# A nanobody on the helical face of a DUF7673 protein

The surface covered by this nanobody, on a DUF7673 domain-containing protein, was mostly helical, with a short loop at one side and a mix of hydrophobic and charged residues. Every structure and binding outcome described here was computed, and nothing was measured.

Target sequence: MTKNEESLGKLFGAQLVKSLIDIQATKVLRRLVPAALCHTETGGVVGRLLLGLEDGEAHPFNLNDLRRLDPILQDECLLVIALDGTAMLKVRQRIERDDNGRVVWALLNSMWAPKQPNA

Starting nanobody: QVQLVESGGGLVQPGGSLRLSCAASGRTFRNTQMNWVRQPPGKGLEWVSGIRWSGGLTTYADSVEGRFTIIRDNDKKMVYLQMTSLKTEDTAVYYCARTGFFIGELYYEGQGTQVTVSS

This is the structural model for those sequences.
Amino acid sequence: MTKNEESLGKLFGAQLVKSLIDIQATKVLRRLVPAALCHTETGGVVGRLLLGLEDGEAHPFNLNDLRRLDPILQDECLLVIALDGTAMLKVRQRIERDDNGRVVWALLNSMWAPKQPNA
Amino acid sequence: QVQLVESGGGLVQPGGSLRLSCAASGRTFRNTQMNWVRQPPGKGLEWVSGIRWSGGLTTYADSVEGRFTIIRDNDKKMVYLQMTSLKTEDTAVYYCARTGFFIGELYYEGQGTQVTVSS
């Protein structure tokens, strides 16, 4: 009796993997960016996360804030962190390649960047 | 030990609909992203759709978005692919696949189910 075809069970086409990663990153950001553009506690958590993924020194992120998110949004935030870690294309670049993406990135900074640098 | 068994394929005319089913066994279903991948005749595998373990994020390849819907029932350990507006280019063997430990790894363990879209 043959077990399920384990030798057939892996998909490792470089193009397939890149396509999957690209599609998931694009789609998760299309959910996270609108959330980050809301003037809410939740929007602030997501917005600061996205800024921190681009520049963690300029935009430190408090990991405890993830506890404030509902489970679905929390999963999406964890997913974008994992996808950025594999990154062929960074979060800012992905956002900016959409129409009006440079405006979106500027707006995220205006809304959520730290307001008082230490100087 | 996880087994994934696909069913629901068949012959349909263009514009038709089908619902594919994937029955999973084993413990790991609840904590893993589930996916559909397909292999068109004479071509390599392509990723079609994915659904996070939470059920909150669904993703689709551009070629099927708006036409296919992925659904999961964690209690019954089932994943479904509702396909509508089928086209001849959707002809393929469809596999249910789980995401491995690394985000870019997909595993399929069943024989797949044949979908043929032909006038």
């Amino acid at each position: 009796m043959t077990k399920n075809e384990e030798s057939l069970g892996k998909l490792f086409g470089a193009q397939l993997v890149k396509s999957l990663i690209d599609i998931q990153a694009t789609k998760v950001l299309r959910r996270l960016v609108p959330a980050a553009l809301c003037h809410t506690e939740t929007g602030g958590v997501v917005g600061r996360l996205l800024l921190g993924l681009e520049d963690g020194e300029a935009h430190p992120f408090n990991l405890n804030d993830l506890r404030r998110l509902d489970p679905i949004l929390q999963d999406e935030c964890l997913l974008v962190i994992a996808l950025d870690g594999t990154a062929m294309l960074k979060v800012r670049q992905r956002i900016e390649r959409d129409d009006n993406g440079r405006v979106v990135w500027a707006l995220l900074n205006s809304m959520w960047a730290p307001k008082q640098p230490n100087a | 030990q996880v087994q994934l068994v696909e069913s629901g394929g068949g012959l349909v005319q263009p514009g038709g609909s089908l619902r594919l089913s994937c029955a999973a066994s084993g413990r790991t279903f609840r904590n893993t992203q589930m996916n559909w991948v397909r292999q068109p005749p004479g071509k390599g595998l392509e990723w079609v759709s994915g659904i996070r373990w939470s059920g909150g994020l669904t993703t689709y390849a551009d070629s099927v978005e708006g036409r296919f819907t992925i659904i999961r029932d964690n209690d019954k350990k089932m994943v479904y692919l509702q396909m509508t507006s089928l086209k001849t280019e959707d002809t393929a063997v469809y596999y249910c696949a789980r995401t491995g430990f690394f985000i870019g790894e997909l595993y399929y363990e069943g024989q797949g189910t044949q979908v043929t879209v032909s006038s």

Residues are numbered sequentially along each chain, without an antibody numbering scheme. Each candidate carried one mutation and was compared with the incumbent, the best design up to that point.

## CDR3 and the hydrophobic surface

The short version for Y107D was likely no change in binding. Y107, in the binder's third variable loop (CDR3), had rested against target G9, whereas aspartate found no steady partner. That contact appeared dispensable, and the starting design remained the incumbent.

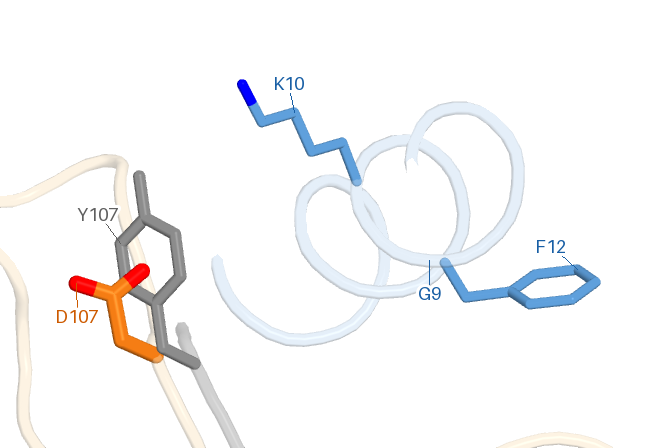
Y107D beside target G9, K10 and F12, with the old side chain gray, the new one orange and target residues blue. These views use one predicted model apiece and draw its polar contacts as dashes; the description keeps to bonds found in a majority of the models.

The L106Q change was predicted to hurt binding. Leucine had packed against target L20, and with glutamine the complex could not be modelled confidently. A polar amide was probably a poor partner for that hydrophobic surface.

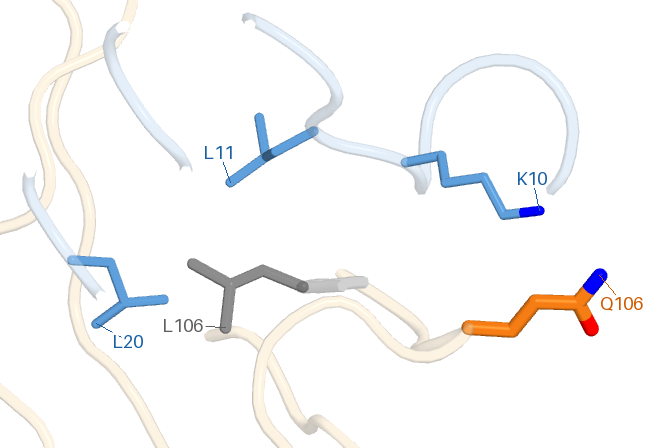
L106Q laid onto the earlier design's pose, with target K10, L11 and L20.

Judged against the incumbent, I103T weakened predicted binding. Isoleucine had leaned on target L83, while the smaller, more polar threonine made no consistent contact, suggesting a need for nonpolar bulk here.

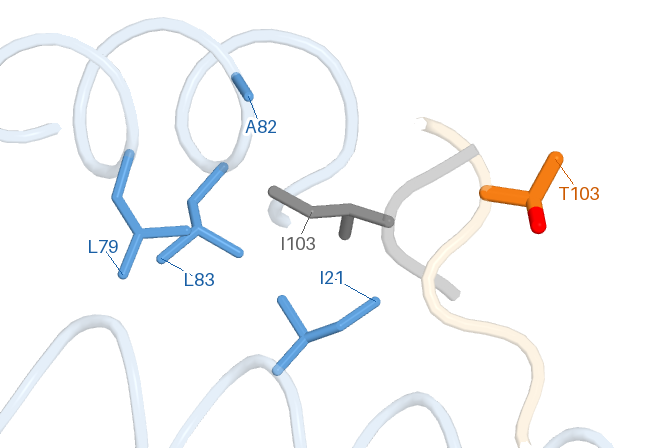
I103T with target I21, L79, A82 and L83.

## CDR1, CDR2 and the polar surface

For G56R, the short version was likely better binding, and this candidate became the incumbent. The glycine backbone had hydrogen-bonded to target R31, whereas arginine only grazed target P71 and I72. Elsewhere, binder L45 met target L16, binder L57 traded target V28 for D75, and binder D62 formed a salt bridge with target K27, although binder W53 lost its packing against D75. The benefit may have come from this wider resettling.

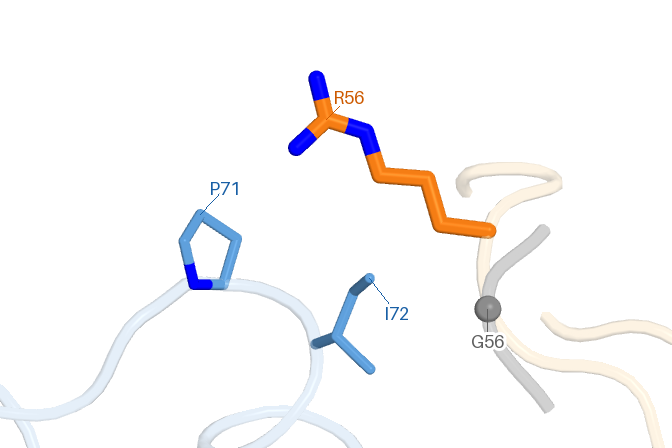
G56R with target P71 and I72.

The R56S change hurt modelled binding, so R56 stayed. Serine sat against target I72, which arginine had only brushed, so the local contacts did not explain the decline.

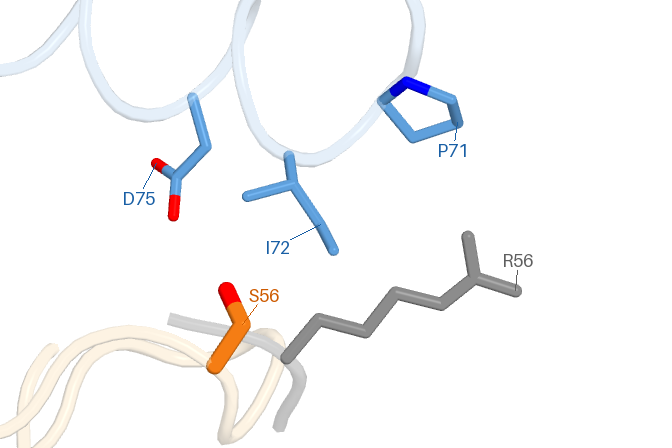
R56S with target P71, I72 and D75.

Compared with the incumbent, Q33H greatly diminished expected binding. Glutamine had hydrogen-bonded to target Q24, and the histidine candidate had no reliable placement on the target. Histidine can also form hydrogen bonds, but its rigid ring may not have matched the geometry of a flexible amide.

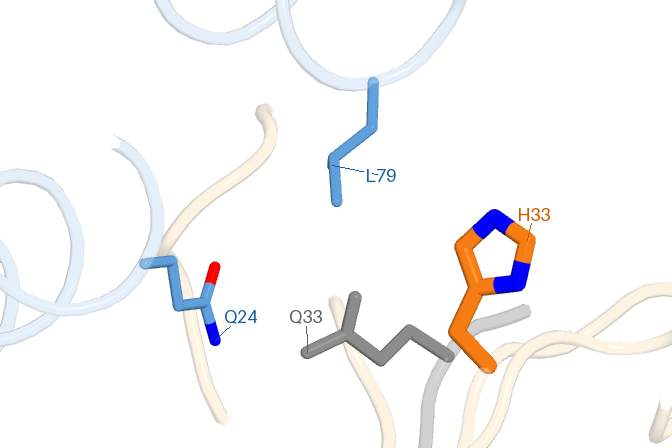
Q33H with target Q24 and L79.

In short, T59E likely made binding far worse. Threonine had packed against target Q24 and K27. Glutamate kept the K27 contact and formed a salt bridge with target R31, but it left Q24 and lay near the negatively charged target E76. Repulsion and lost packing plausibly outweighed the new bridge, since a charge feels all its neighbors.

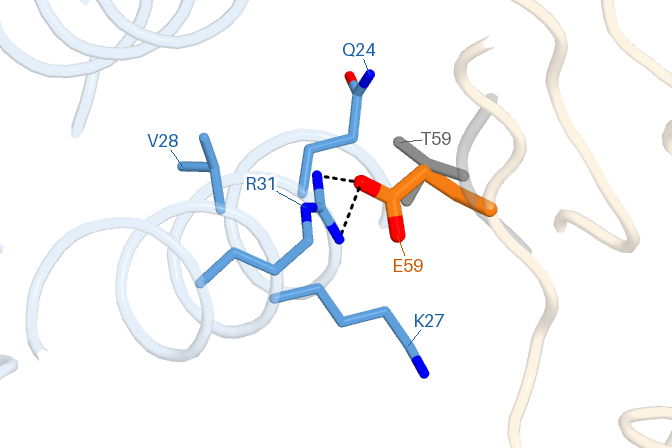
T59E with target Q24, K27, V28 and R31.

The S54D change was predicted to hurt binding severely. Serine had lightly touched target D75, and the aspartate candidate gave no trustworthy arrangement of the complex. Repulsion between two nearby carboxylates was a reasonable explanation.

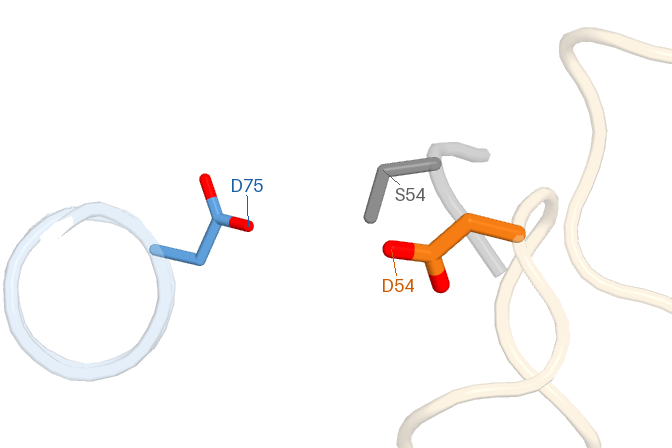
S54D with target D75.

## The middle of CDR3

Judged against the incumbent, G104R improved predicted binding and was carried forward alongside G56R. Glycine had only skimmed target V17 and I21. Arginine packed against target T86, and binder Y108 gained contact with target L11. No salt bridge appeared, so added packing may have mattered more than charge.

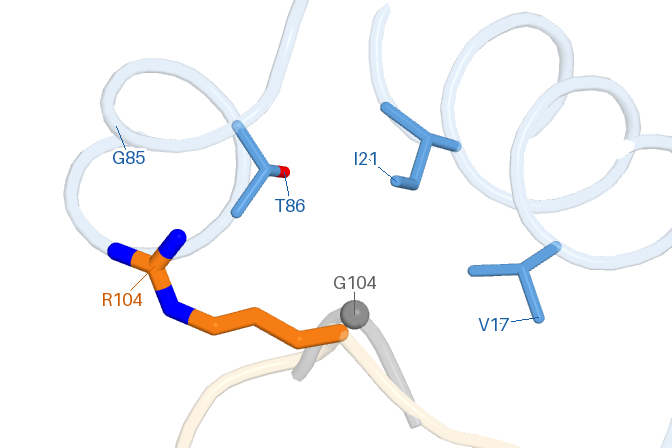
G104R with target V17, I21, G85 and T86.

The short version for E105S was likely unchanged binding, and E105 was retained. Glutamate had lain against target L11, while serine made only glancing contact with target L11 and V17. Binder R104 also lost its packing against target T86, which suggested that this contact alone did not account for arginine's benefit.

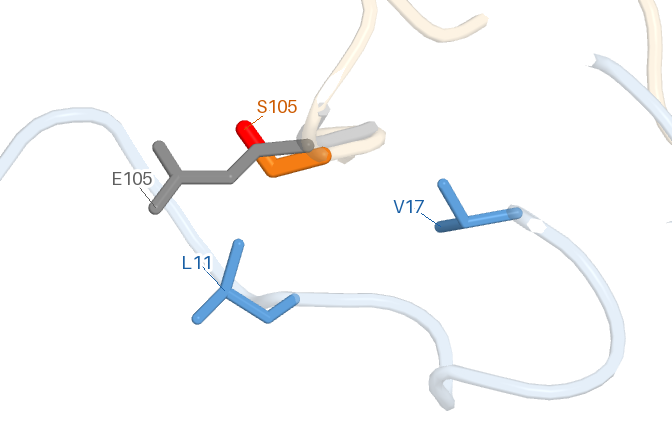
E105S with target L11 and V17.

## Across the target's helices

The N35W change hurt computed binding. Asparagine had scarcely reached target L20, whereas tryptophan pressed against both L20 and Q24. Binder T59 gained a hydrogen bond to target Q24, and binder I103 met target I21. However, binder Q33 lost its hydrogen bond to Q24, and T59 came away from target K27. The large ring seemed to displace more useful interactions than it supplied.

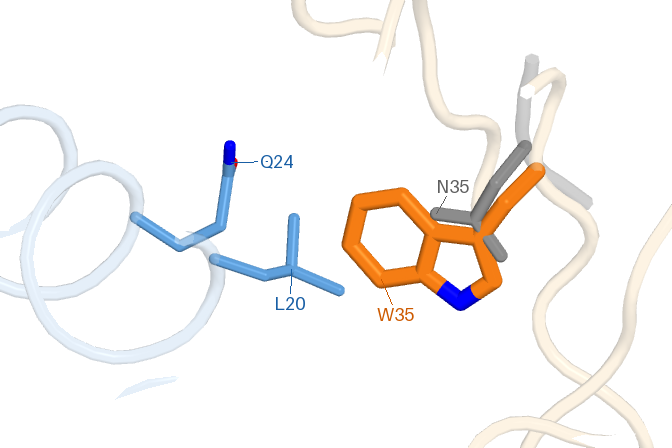
N35W with target L20 and Q24.

Set against the incumbent, S54T strengthened predicted binding and was kept. Serine had no stable contact in that incumbent, but threonine hydrogen-bonded to target D75. Binder R56 now packed against target P71 and took over the D75 salt bridge from binder R52, while binder E109 lost contact with target G9. Threonine's extra methyl group may have held its hydroxyl in a useful orientation.

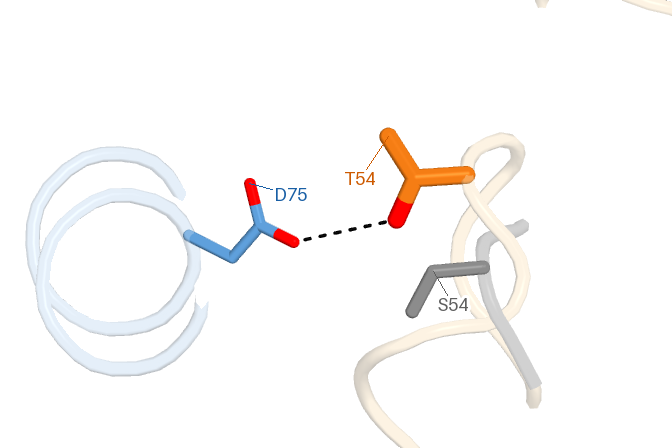
S54T with target D75.

Put briefly, F101Y likely worsened binding. Phenylalanine had rested on target A82, while tyrosine only brushed target L78 and A82. Packing was also lost between binder W47, R56 and Y108 and target Q24, P71 and L11, respectively. The added hydroxyl probably fitted poorly on this nonpolar patch.

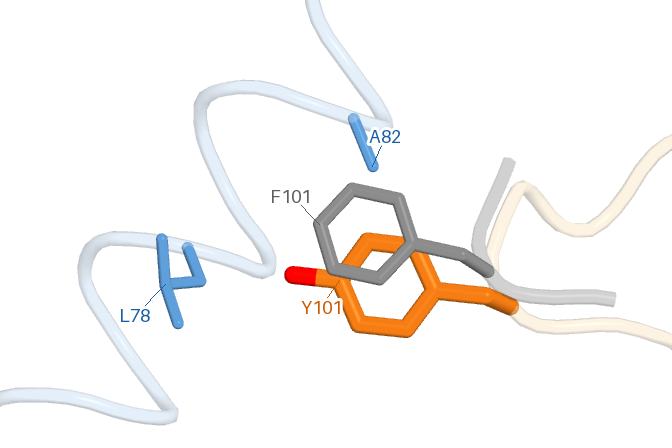
F101Y with target L78 and A82.

The Q33G change was expected to hurt binding greatly. Without a side chain, the position lost its hydrogen bond to target Q24 and made no lasting contact, and binder T59 slipped off target K27. Together with the histidine result, this pointed to a specific need for glutamine's reach and amide.

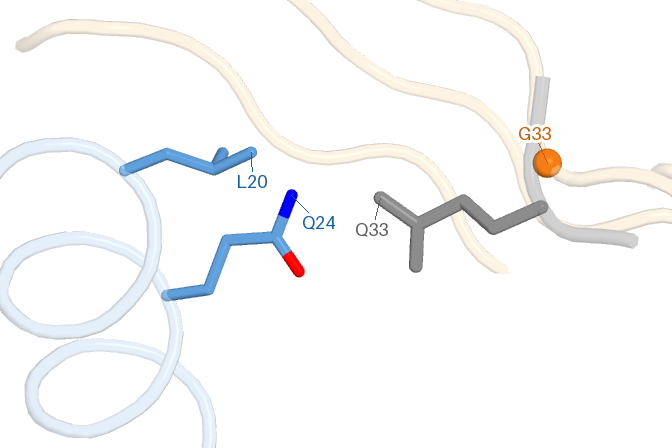
Q33G with target L20 and Q24.

Relative to the incumbent, N35F sharply reduced predicted binding. A faint contact with target L20 gave way to a faint one with Q24, and the nanobody shifted on the target. Binder R52 regained its bridge to target D75 and binder I103 met Q24, but binder V37 and L45 left target L16, and binder W47 left Q24. Both aromatic substitutions suggested that there was little room for a ring here.

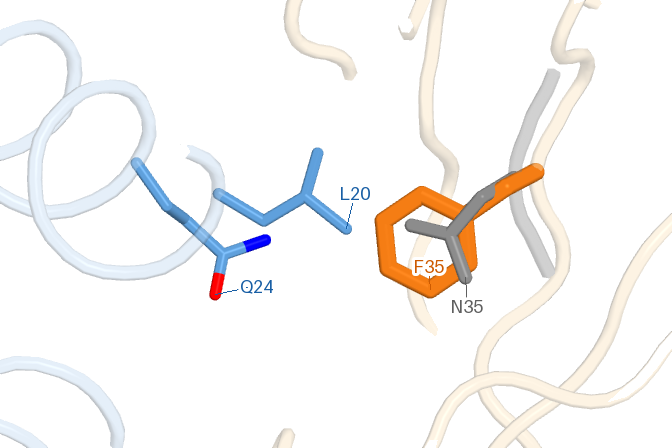
N35F with target L20 and Q24.

The short version for T59V was likely worse binding. Valine, which has a methyl in place of threonine's hydroxyl, still packed against target Q24 and K27. Farther away, binder T54 and R56 lost their bonds to target D75, R56 left target P71, and binder R52 resumed the salt bridge. The hydroxyl may have helped position this stretch of the binder.

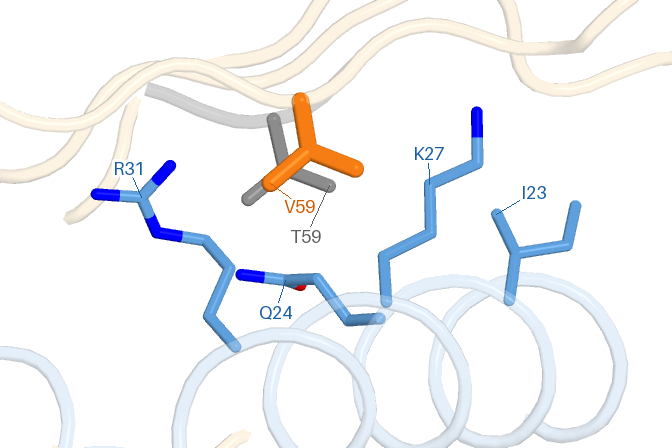
T59V with target I23, Q24, K27 and R31.

The R104T change was predicted to hurt binding. Both side chains packed against target T86, so that contact did not explain the difference. Binder E109 regained target G9, but binder T54 and R56 again ceded target D75 to binder R52, and R56 left target P71. The cost may therefore have arisen across the interface from the mutation.

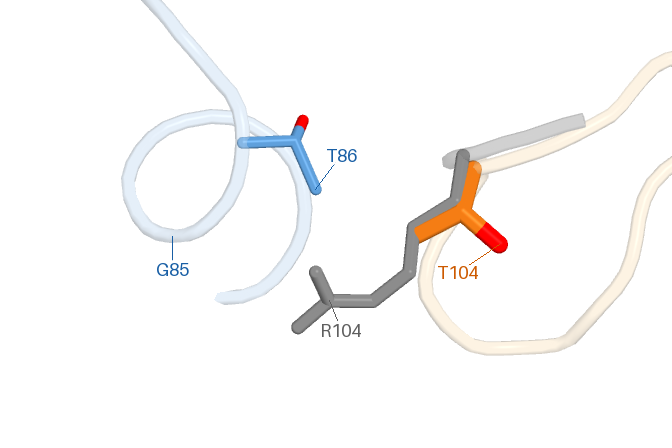
R104T with target G85 and T86.

## The whole interface

The best design was G56R+G104R+S54T. Its predicted binding was far better than that of the starting nanobody, and its interface was modelled with confidence.

Final nanobody: QVQLVESGGGLVQPGGSLRLSCAASGRTFRNTQMNWVRQPPGKGLEWVSGIRWTGRLTTYADSVEGRFTIIRDNDKKMVYLQMTSLKTEDTAVYYCARTGFFIRELYYEGQGTQVTVSS

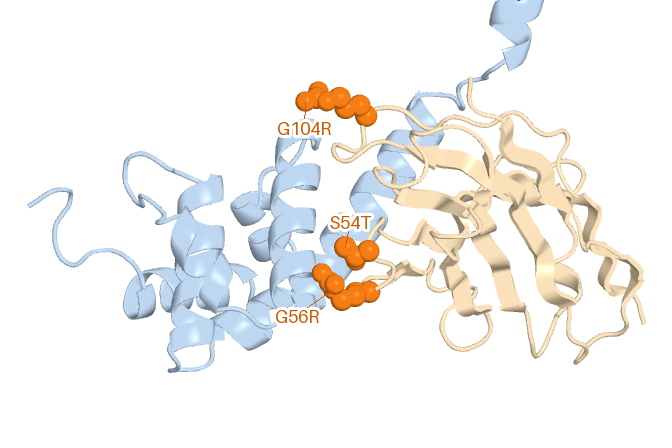
The final complex, with the target pale blue, the binder pale orange and the side chains that differ from the start as orange spheres.

The predictions favored a binder that covered the target's nonpolar surface with hydrophobic side chains: F101 on target A82, I103 on target L20, I21 and L83, and L106 on target F12, L16 and L20. Binder V37, L45 and W47 added framework packing, and the backbones of binder L106 and Y108 hydrogen-bonded to the target loop at F12 and K10, though these features were not tested separately.

On the polar surface, the predictions favored glutamine at binder position 33 for target Q24, threonine at 59 against target Q24 and K27, and threonine at 54 with arginine at 56 for target D75. Arginine was also preferred at binder position 104, beside target T86, while binder positions 105 and 107 each tolerated the one substitution tried. The changes to avoid, by these predictions, were acidic side chains at binder 54 and 59 near target D75 and E76, aromatic bulk at binder 35, and added polarity at binder 101, 103 and 106.